Interviewer: The target is NADH dehydrogenase from Clostridia, possibly a single domain: MDVLVCIGSSCHVRGSYEIMNNLKAMITEKDLDSQVQVKVAFCLGYCKAGVTIKVDEQLVTGVTKENLTEVFDEYVLKKVD

The starting antibody Fv, numbered sequentially along each chain, is: VH: EVQLVESGGGLVQPGGSLRLSCAASGFTISDDIMHWVRQAPGKGLEWVASILPFLGFTSYADSVKGRFTISADTSKNTAYLQMNSLRAEDTAVYYCARSDVYYGDSITFAYWGQGTLVTVSS VL: DIQMTQSPSSLSASVGDRVTITCRASQSIYNALAWYQQKPGKAPKLLIYSASSLQSGVPSRFSGSRSGTDFTLTISSLQPEDFATYYCQQSYGETLTFGQGTKVEIK

Computed backbone of the complex, before any changes:
């Protein structure tokens, strides 16, 4: 499973860094390092209200530090099994 | 004023190595995406590699993967392209370029250097 | 990898003509497209970003548009300084790709 984190909006560069670090921490905490890889994408579109990520082929917009746990549970954790 | 100055181009034999430098001024490269873009004589533009130092992110065109390495020294405000196992088809003018990530839904080459010529010939 | 197919490869036009150049992406790239102008011996110059947004300092006769995966650069009234080669460039996903270029020549 690849999770791409968008860096295409300058307002989100530091937000993208925080999202990436928190994702990597959650992946390690759940022992998923061999199954889930966090990568960077130039653009994914829709970068207005938060960071856009792509979980395999599915776009998830409006990702923030505040909703990241819910995003991880719904889009990453549910699909790894 | 934003300026990018490439250096290190020259004549090199096939299989040889060369290191290009891109000295930046008027901005700090740590939070910006720096790129190398090349153009063979009489040909179109080809993206080569990108780096975003803040994230430790690099990306490469398939044509150069495993042979070229992009890097940055933020203390010198300089990006580099290490080119190994050079081939005749790597002959090109190599441009350094900067993206300002504040512009919309695309990554662009908004600032360009003058280019430095690399010639790979026996 | 995302391919950008640019057409035509060259065209001849007169001052005052309306010129249209097209790029087609091999998949959806949303608005992650830019247009560049390049004159011989010079570095490229950014014209359009985000498919349709005009870069600062670029004349308003240049415009960009998108329909699905088809992108168009239009010069509404060609000027003598517009004879150059034009490139599109995509930035969706993990890599960047240029189109092959369109040379605009004097008729």
């Amino acid at each position: 499973m690849d999770v791409l984190v968008c860096i295409g909006s300058s307002c989100h560069v530091r937000g993208s860094y925080e999202i990436m670090n928190n994702l990597k921490a959650m992946i390690t905490e759940k022992d998923l390092d061999s199954q889930v890889q966090v990568k960077v994408a130039f653009c994914l579109g829709y970068c207005k209200a938060g960071v856009t990520i792509k979980v395999d082929e599915q776009l998830v917009t409006g990702v923030t530090k505040e909703n990241l746990t819910e995003v991880f549970d719904e889009y990453v954790l549910k699909k790894v099994d | 004023e934003v300026q990018l100055v490439e250096s290190g181009g020259g004549l090199v034999q096939p299989g040889g190595s060369l290191r290009l430098s891109c000295a930046a001024s008027g901005f700090t490269i740590s939070d910006d995406i720096m790129h190398w873009v090349r153009q063979a004589p009489g040909k179109g533009l080809e993206w080569v590699a990108s780096i975003l130092p803040f994230l430790g992110f690099t990306s490469y065109a398939d044509s150069v993967k495993g042979r070229f390495t992009i890097s940055a020294d933020t203390s010198k405000n300089t990006a580099y392209l290490q080119m190994n196992s050079l081939r005749a088809e790597d002959t090109a003018v190599y441009y350094c370029a900067r993206s300002d990530v504040y512009y919309g839904d695309s990554i662009t080459f908004a600032y360009w250097g003058q280019g430095t010529l690399v010639t790979v010939s026996s | 990898d995302i391919q950008m197919t640019q057409s035509p490869s060259s065209l001849s036009a007169s001052v005052g003509d309306r010129v249209t150049i097209t790029c087609r992406a091999s998949q959806s790239i949303y608005n992650a497209l830019a247009w560049y102008q390049q004159k011989p011996g010079k570095a490229p110059k950014l014209l359009i970003y985000s498919a349709s947004s005009l870069q600062s300092g670029v004349p308003s006769r240049f415009s960009g548009s998108r329909s699905g995966t088809d992108f168009t650069l239009t010069i509404s009234s060609l000027q003598p300084e517009d004879f150059a080669t034009y490139y599109c460039q995509q930035s969706y996903g993990e890599t960047l790709t240029f189109g092959q270029g369109t040379k605009v020549e004097i008729k």

Designer: All structures and binding effects here are predictions, and experiments might show otherwise.

Interviewer: The first mutant combines heavy F57→Y, light G93→R and light L96→Y. Heavy F57 touches target I7, V40 and F42, light G93 makes backbone hydrogen bonds with target F42 and C43, and light L96 meets F42 too. What happens?

Designer: A large predicted loss, so the starting design remains the parent. No reliable pose emerges. Three larger side chains may crowd target F42.

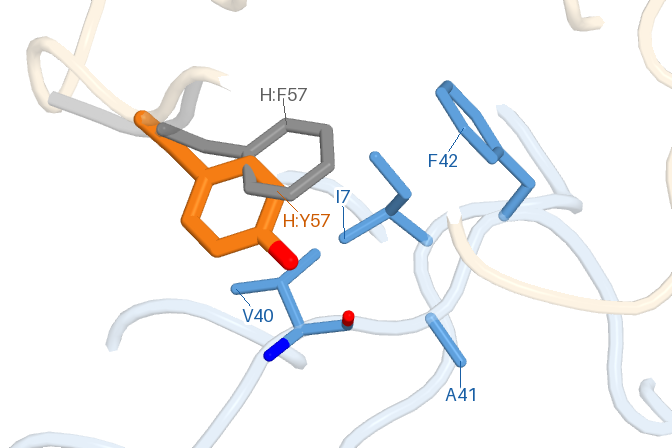
Heavy F57→Y overlaid on the parent's pose, with the old side chain gray, the new orange, and target I7, V40 and F42 blue. The close-ups each come from a single predicted structure, whose polar contacts are dashed; the text follows the consensus of the predictions, so the two can differ.

Interviewer: What about heavy F57→M and S59→N with light Y92→F? Like heavy F57, heavy S59 touches target F42; light Y92 lies against target C43 and L44.

Designer: A predicted gain, making this the parent. Heavy M57 reaches target K24, K39 and V40, heavy N59 adds a hydrogen bond to V40's backbone, and light F92 keeps the tyrosine's contacts. Together they may outweigh heavy D31's lost salt bridge to target R14.

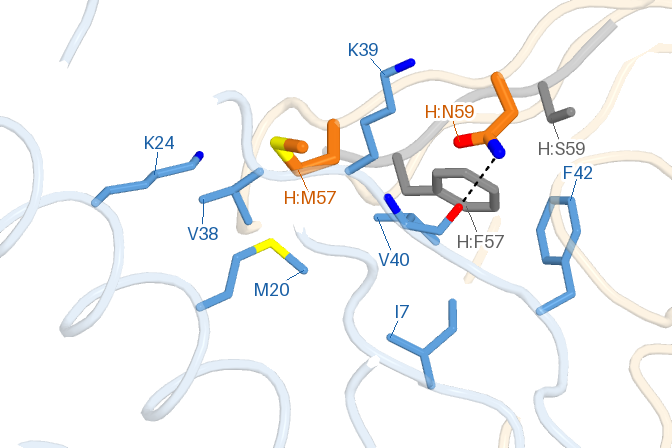
Heavy F57→M and S59→N beside target K24, K39, V40 and F42.

Interviewer: And heavy V101→T with G104→L? The valine contacts target V13, and the glycine grazes target S9.

Designer: That brings a predicted loss. Heavy L104 meets target S10, which T101 only brushes. Giving up the nonpolar contact with target V13 may contribute.

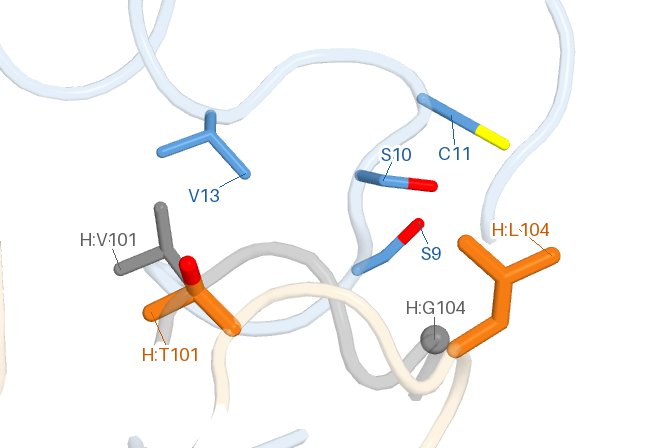
Heavy V101→T and G104→L near target S9, S10 and V13.

Interviewer: Light Y30 rests on target G45. What does Y30→W do?

Designer: Predicted binding is essentially unchanged, and the parent stays. The larger ring covers target G45 and Y46 without evident benefit.

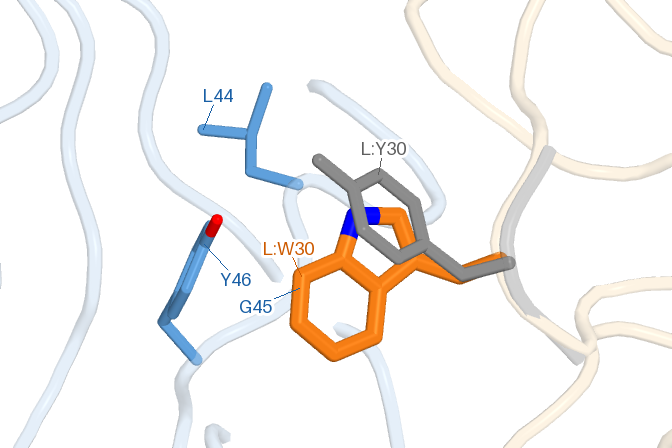
Light Y30→W beside target G45 and Y46.

Interviewer: Next come heavy D32→S and F54→R. The aspartate skims target Y17, while the phenylalanine presses against it.

Designer: This mutant gives a predicted gain and becomes the parent. Heavy R54 stays on target Y17, and heavy S32 has no lasting contact. Arginine's positive charge may suit the aromatic ring, but either edit could be responsible.

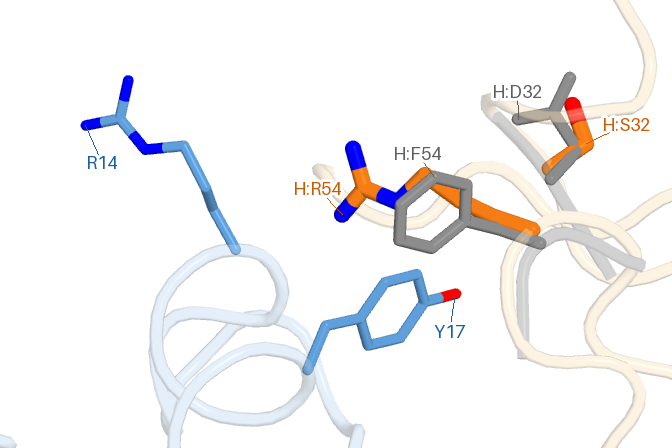
Heavy F54→R and D32→S near target R14 and Y17.

Interviewer: How about heavy L55→T, heavy I107→R and light Y30→Q? On the target, the leucine touches Y17 and M20, the isoleucine F42, and the tyrosine G45 and Y46, hydrogen-bonding to the latter.

Designer: The result is a predicted loss. Both heavy positions keep their partners, and heavy T55's backbone bonds to target K24, but light Q30 loses target Y46. That, or a charge against target F42, could be the cost.

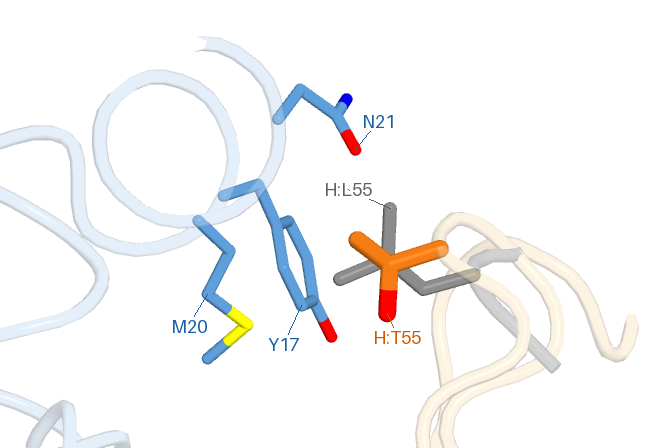
Heavy L55→T beside target Y17, M20 and N21.

Interviewer: Light F92 lies against target C43 and L44. What follows from F92→R?

Designer: A predicted loss. Arginine hydrogen-bonds to target L44's backbone but leaves C43, suggesting that an aromatic ring fits this nonpolar patch better.

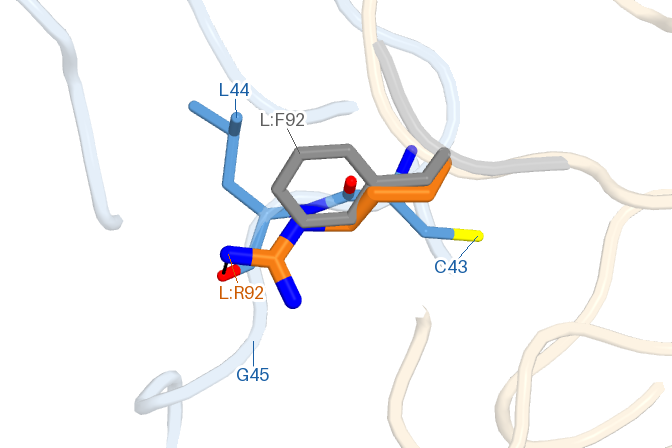
Light F92→R beside target C43, L44 and G45.

Interviewer: And heavy D105→N with light E94→G? The aspartate hydrogen-bonds to target S10, and the glutamate touches target L4.

Designer: The predicted loss is large. Heavy N105 makes a backbone bond with target G8 instead, light G94 hardly reaches the target, and heavy W47 leaves target F42. Either edit might loosen the fit.

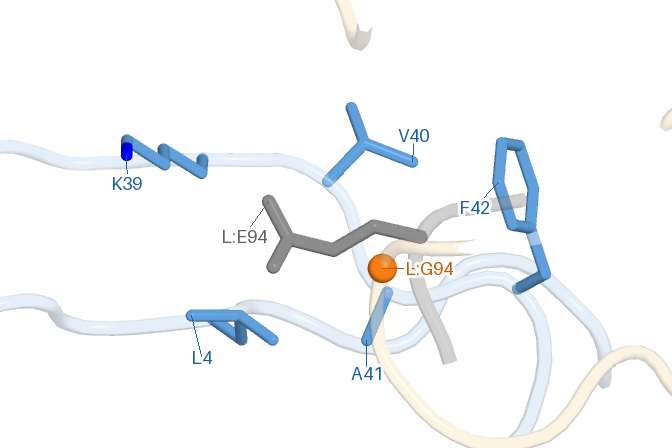
Light E94→G near target L4, V40 and F42.

Interviewer: Light A32 sits against target C43. How does A32→F fare?

Designer: It produces a predicted loss. The ring touches target C43, L44 and G45, but light F92 loses C43, so the added bulk probably displaces its neighbor.

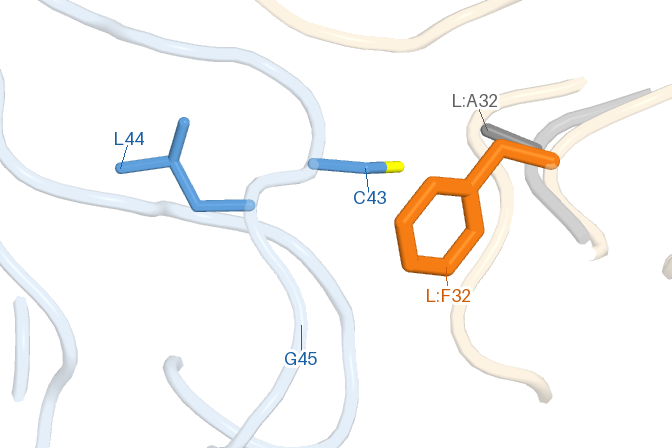
Light A32→F beside target C43, L44 and G45.

Interviewer: Consider heavy Y102→F, Y103→F and I107→V. Both tyrosines graze target S9, and the isoleucine contacts target F42.

Designer: The prediction is about level, so the parent stands. Heavy F102 meets target H12, while the other two keep similar contacts. Those hydroxyls and the extra methyl seem dispensable in this parent.

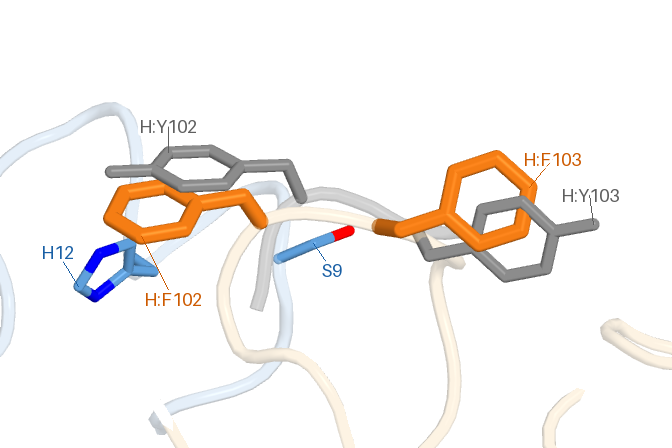
Heavy Y102→F and Y103→F near target S9 and H12.

Interviewer: What of heavy I33→V and L52→V? Both old residues touch target I7, and the leucine also reaches target Y17 and V40.

Designer: There is no clear predicted change, and neither is kept. Heavy V33 just brushes target I7, and heavy V52 retains only target Y17. Smaller nonpolar residues appear tolerable despite the thinner contact.

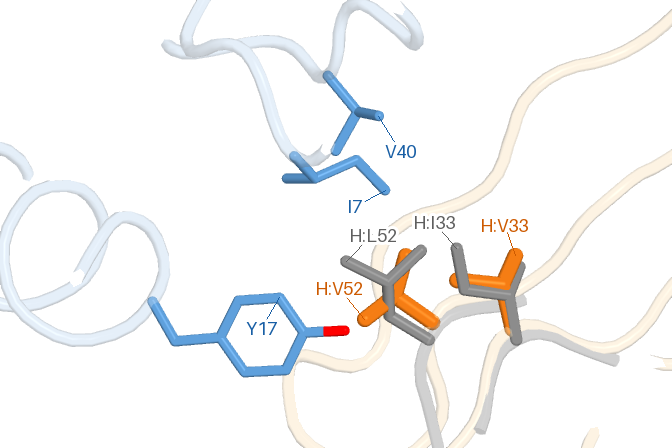
Heavy L52→V and I33→V near target I7, Y17 and V40.

Interviewer: Heavy V101 now only skims target S9 and Y17. What does V101→Q bring?

Designer: A predicted gain, and a new parent. Glutamine lies against target H12 and hydrogen-bonds to target Y17 and the backbone of I7. Its longer side chain likely brings an amide to polar partners that valine cannot use.

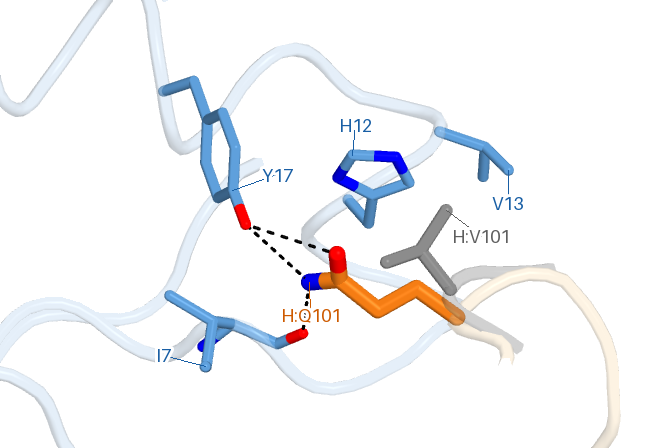
Heavy V101→Q among target I7, H12 and Y17.

Interviewer: And heavy I33→K, where the isoleucine contacts target I7?

Designer: It causes a large predicted loss. Lysine still touches I7, but heavy L52 and N59 lose packing against target V40, and heavy M57 leaves target K24. A charge in this nonpolar patch may unsettle the neighboring loop.

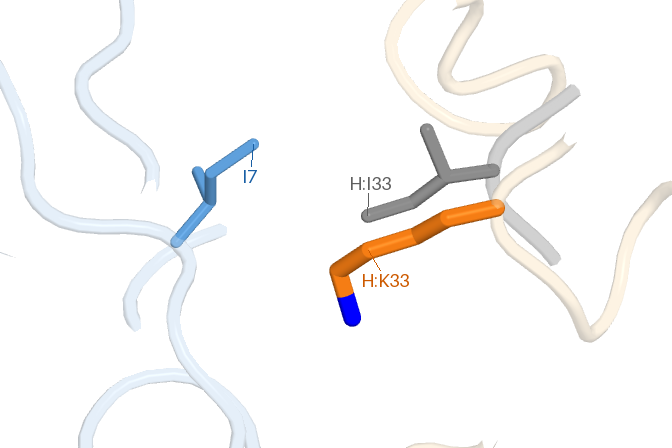
Heavy I33→K beside target I7.

Interviewer: Heavy N59 touches target V40 and F42 and bonds to V40's backbone. What about N59→D?

Designer: Here the predicted loss is large. Aspartate scarcely touches either residue. It has asparagine's shape but cannot donate a side-chain hydrogen bond, which, along with its charge, probably explains the result.

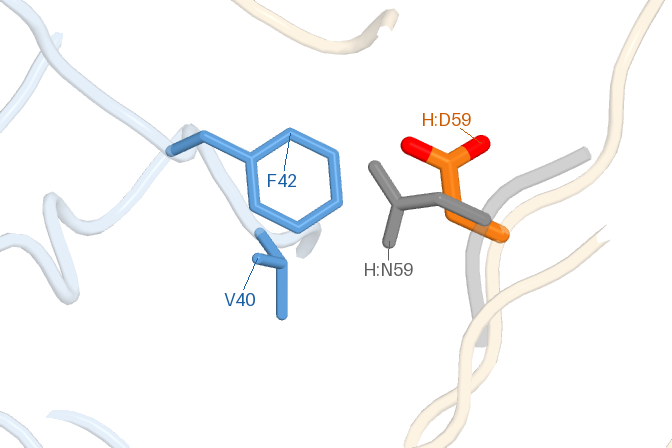
Heavy N59→D beside target V40 and F42.

Interviewer: Next are heavy I107→V, light Y30→H and light A32→I, whose old residues touch target F42, G45 and C43 respectively.

Designer: They give a predicted loss. Valine and isoleucine keep those partners, histidine shifts to target Y46, and light S91 loses its backbone bond with target C43. Bulk at light 32 may again interfere, though it isn't isolated here.

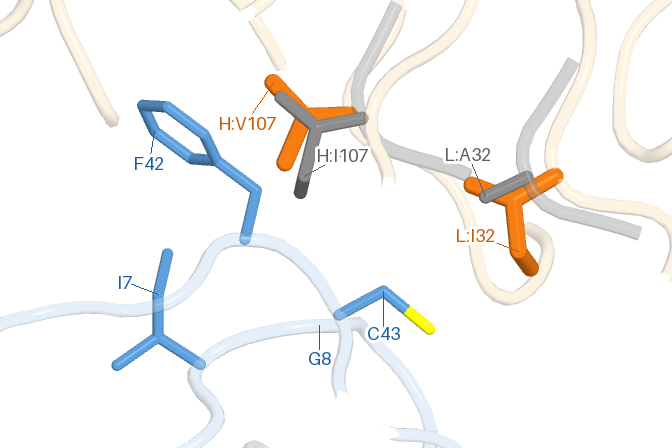
Heavy I107→V and light A32→I near target F42 and C43.

Interviewer: What if heavy N59→D comes with heavy D105→T? The old residues bond to target V40 and S10 respectively.

Designer: A large predicted loss follows, and both bonds vanish. Since N59→D alone is already so costly, this says little about the threonine.

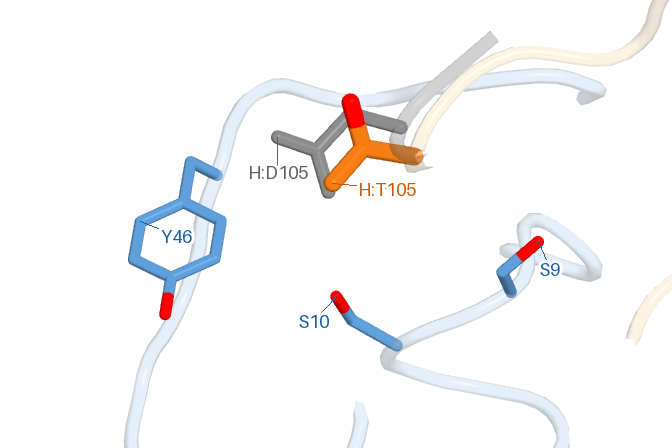
Heavy D105→T near target S9, S10 and Y46.

Interviewer: And heavy N59→W with light E94→D, replacing the residues that bond to target V40 and touch target L4?

Designer: That is a large predicted loss too. Tryptophan contacts target I7, V40 and F42 without the hydrogen bond, and the shorter aspartate loses L4. Heavy I33, L52 and M57 also shed contacts, suggesting crowding.

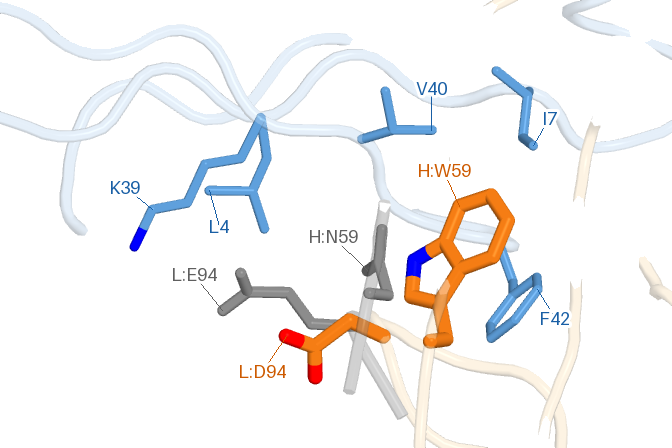
Heavy N59→W and light E94→D near target L4, I7, V40 and F42.

Interviewer: How about heavy I33→L, N59→S and Q101→V? On the target, the isoleucine touches I7, the asparagine bonds to V40, and the glutamine engages I7, H12 and Y17.

Designer: The mutant shows a large predicted loss. Leucine adds contact with target F42, but serine keeps only F42 and valine has no stable partner. Losing both amides' hydrogen bonds is the likely cause.

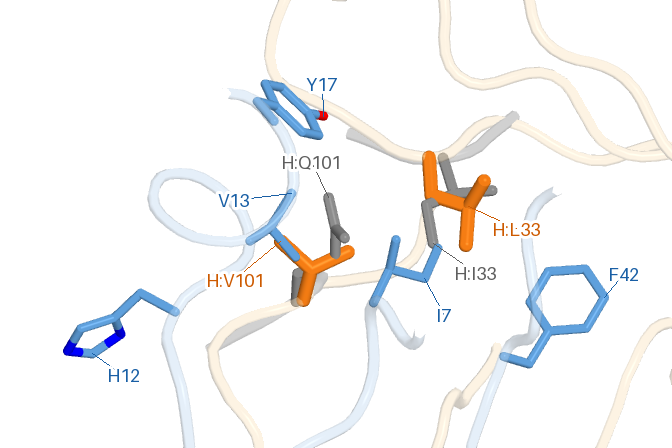
Heavy Q101→V and I33→L among target I7, H12, Y17 and F42.

Interviewer: Which design comes out best?

Designer: The current parent, with heavy D32→S, F54→R, F57→M, S59→N and V101→Q, plus light Y92→F. It shows a large predicted gain over the start: VH: EVQLVESGGGLVQPGGSLRLSCAASGFTISDSIMHWVRQAPGKGLEWVASILPRLGMTNYADSVKGRFTISADTSKNTAYLQMNSLRAEDTAVYYCARSDQYYGDSITFAYWGQGTLVTVSS VL: DIQMTQSPSSLSASVGDRVTITCRASQSIYNALAWYQQKPGKAPKLLIYSASSLQSGVPSRFSGSRSGTDFTLTISSLQPEDFATYYCQQSFGETLTFGQGTKVEIK

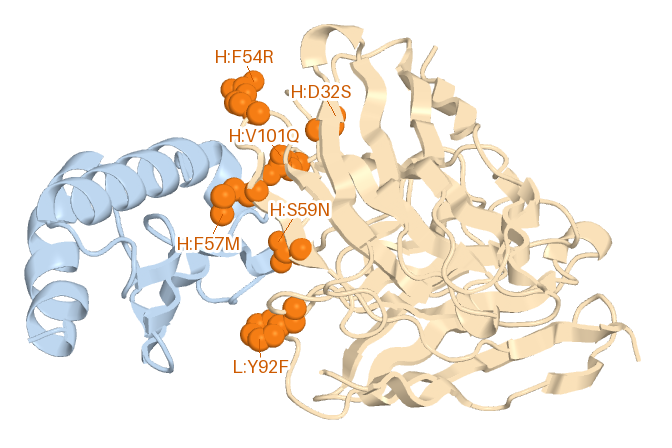
The final complex, with the target pale blue, the binder pale orange and the changed side chains as orange spheres.

Interviewer: So what does this target want from a binder?

Designer: The predictions favor snug nonpolar packing with well-placed hydrogen bonds. Heavy W47, S50 and I107 and light L96 surround target F42, while heavy I33 and L52 cover target I7. At target C43, they favor a small residue at light 32, an aromatic at light 92, and backbone bonds from light S91 and G93.

Amides have the clearest support: asparagine at heavy 59 for target V40's backbone, and glutamine at heavy 101 for target I7 and Y17. Heavy R54 and M57 along the target helix, heavy D105 at target S10 and light E94 at target L4 also look worth keeping, though their evidence comes from combined edits.

The predictions argue against lysine at heavy 33, aspartate at heavy 59, arginine at light 92, bulk at light 32, and enlarging several residues around target F42 at once.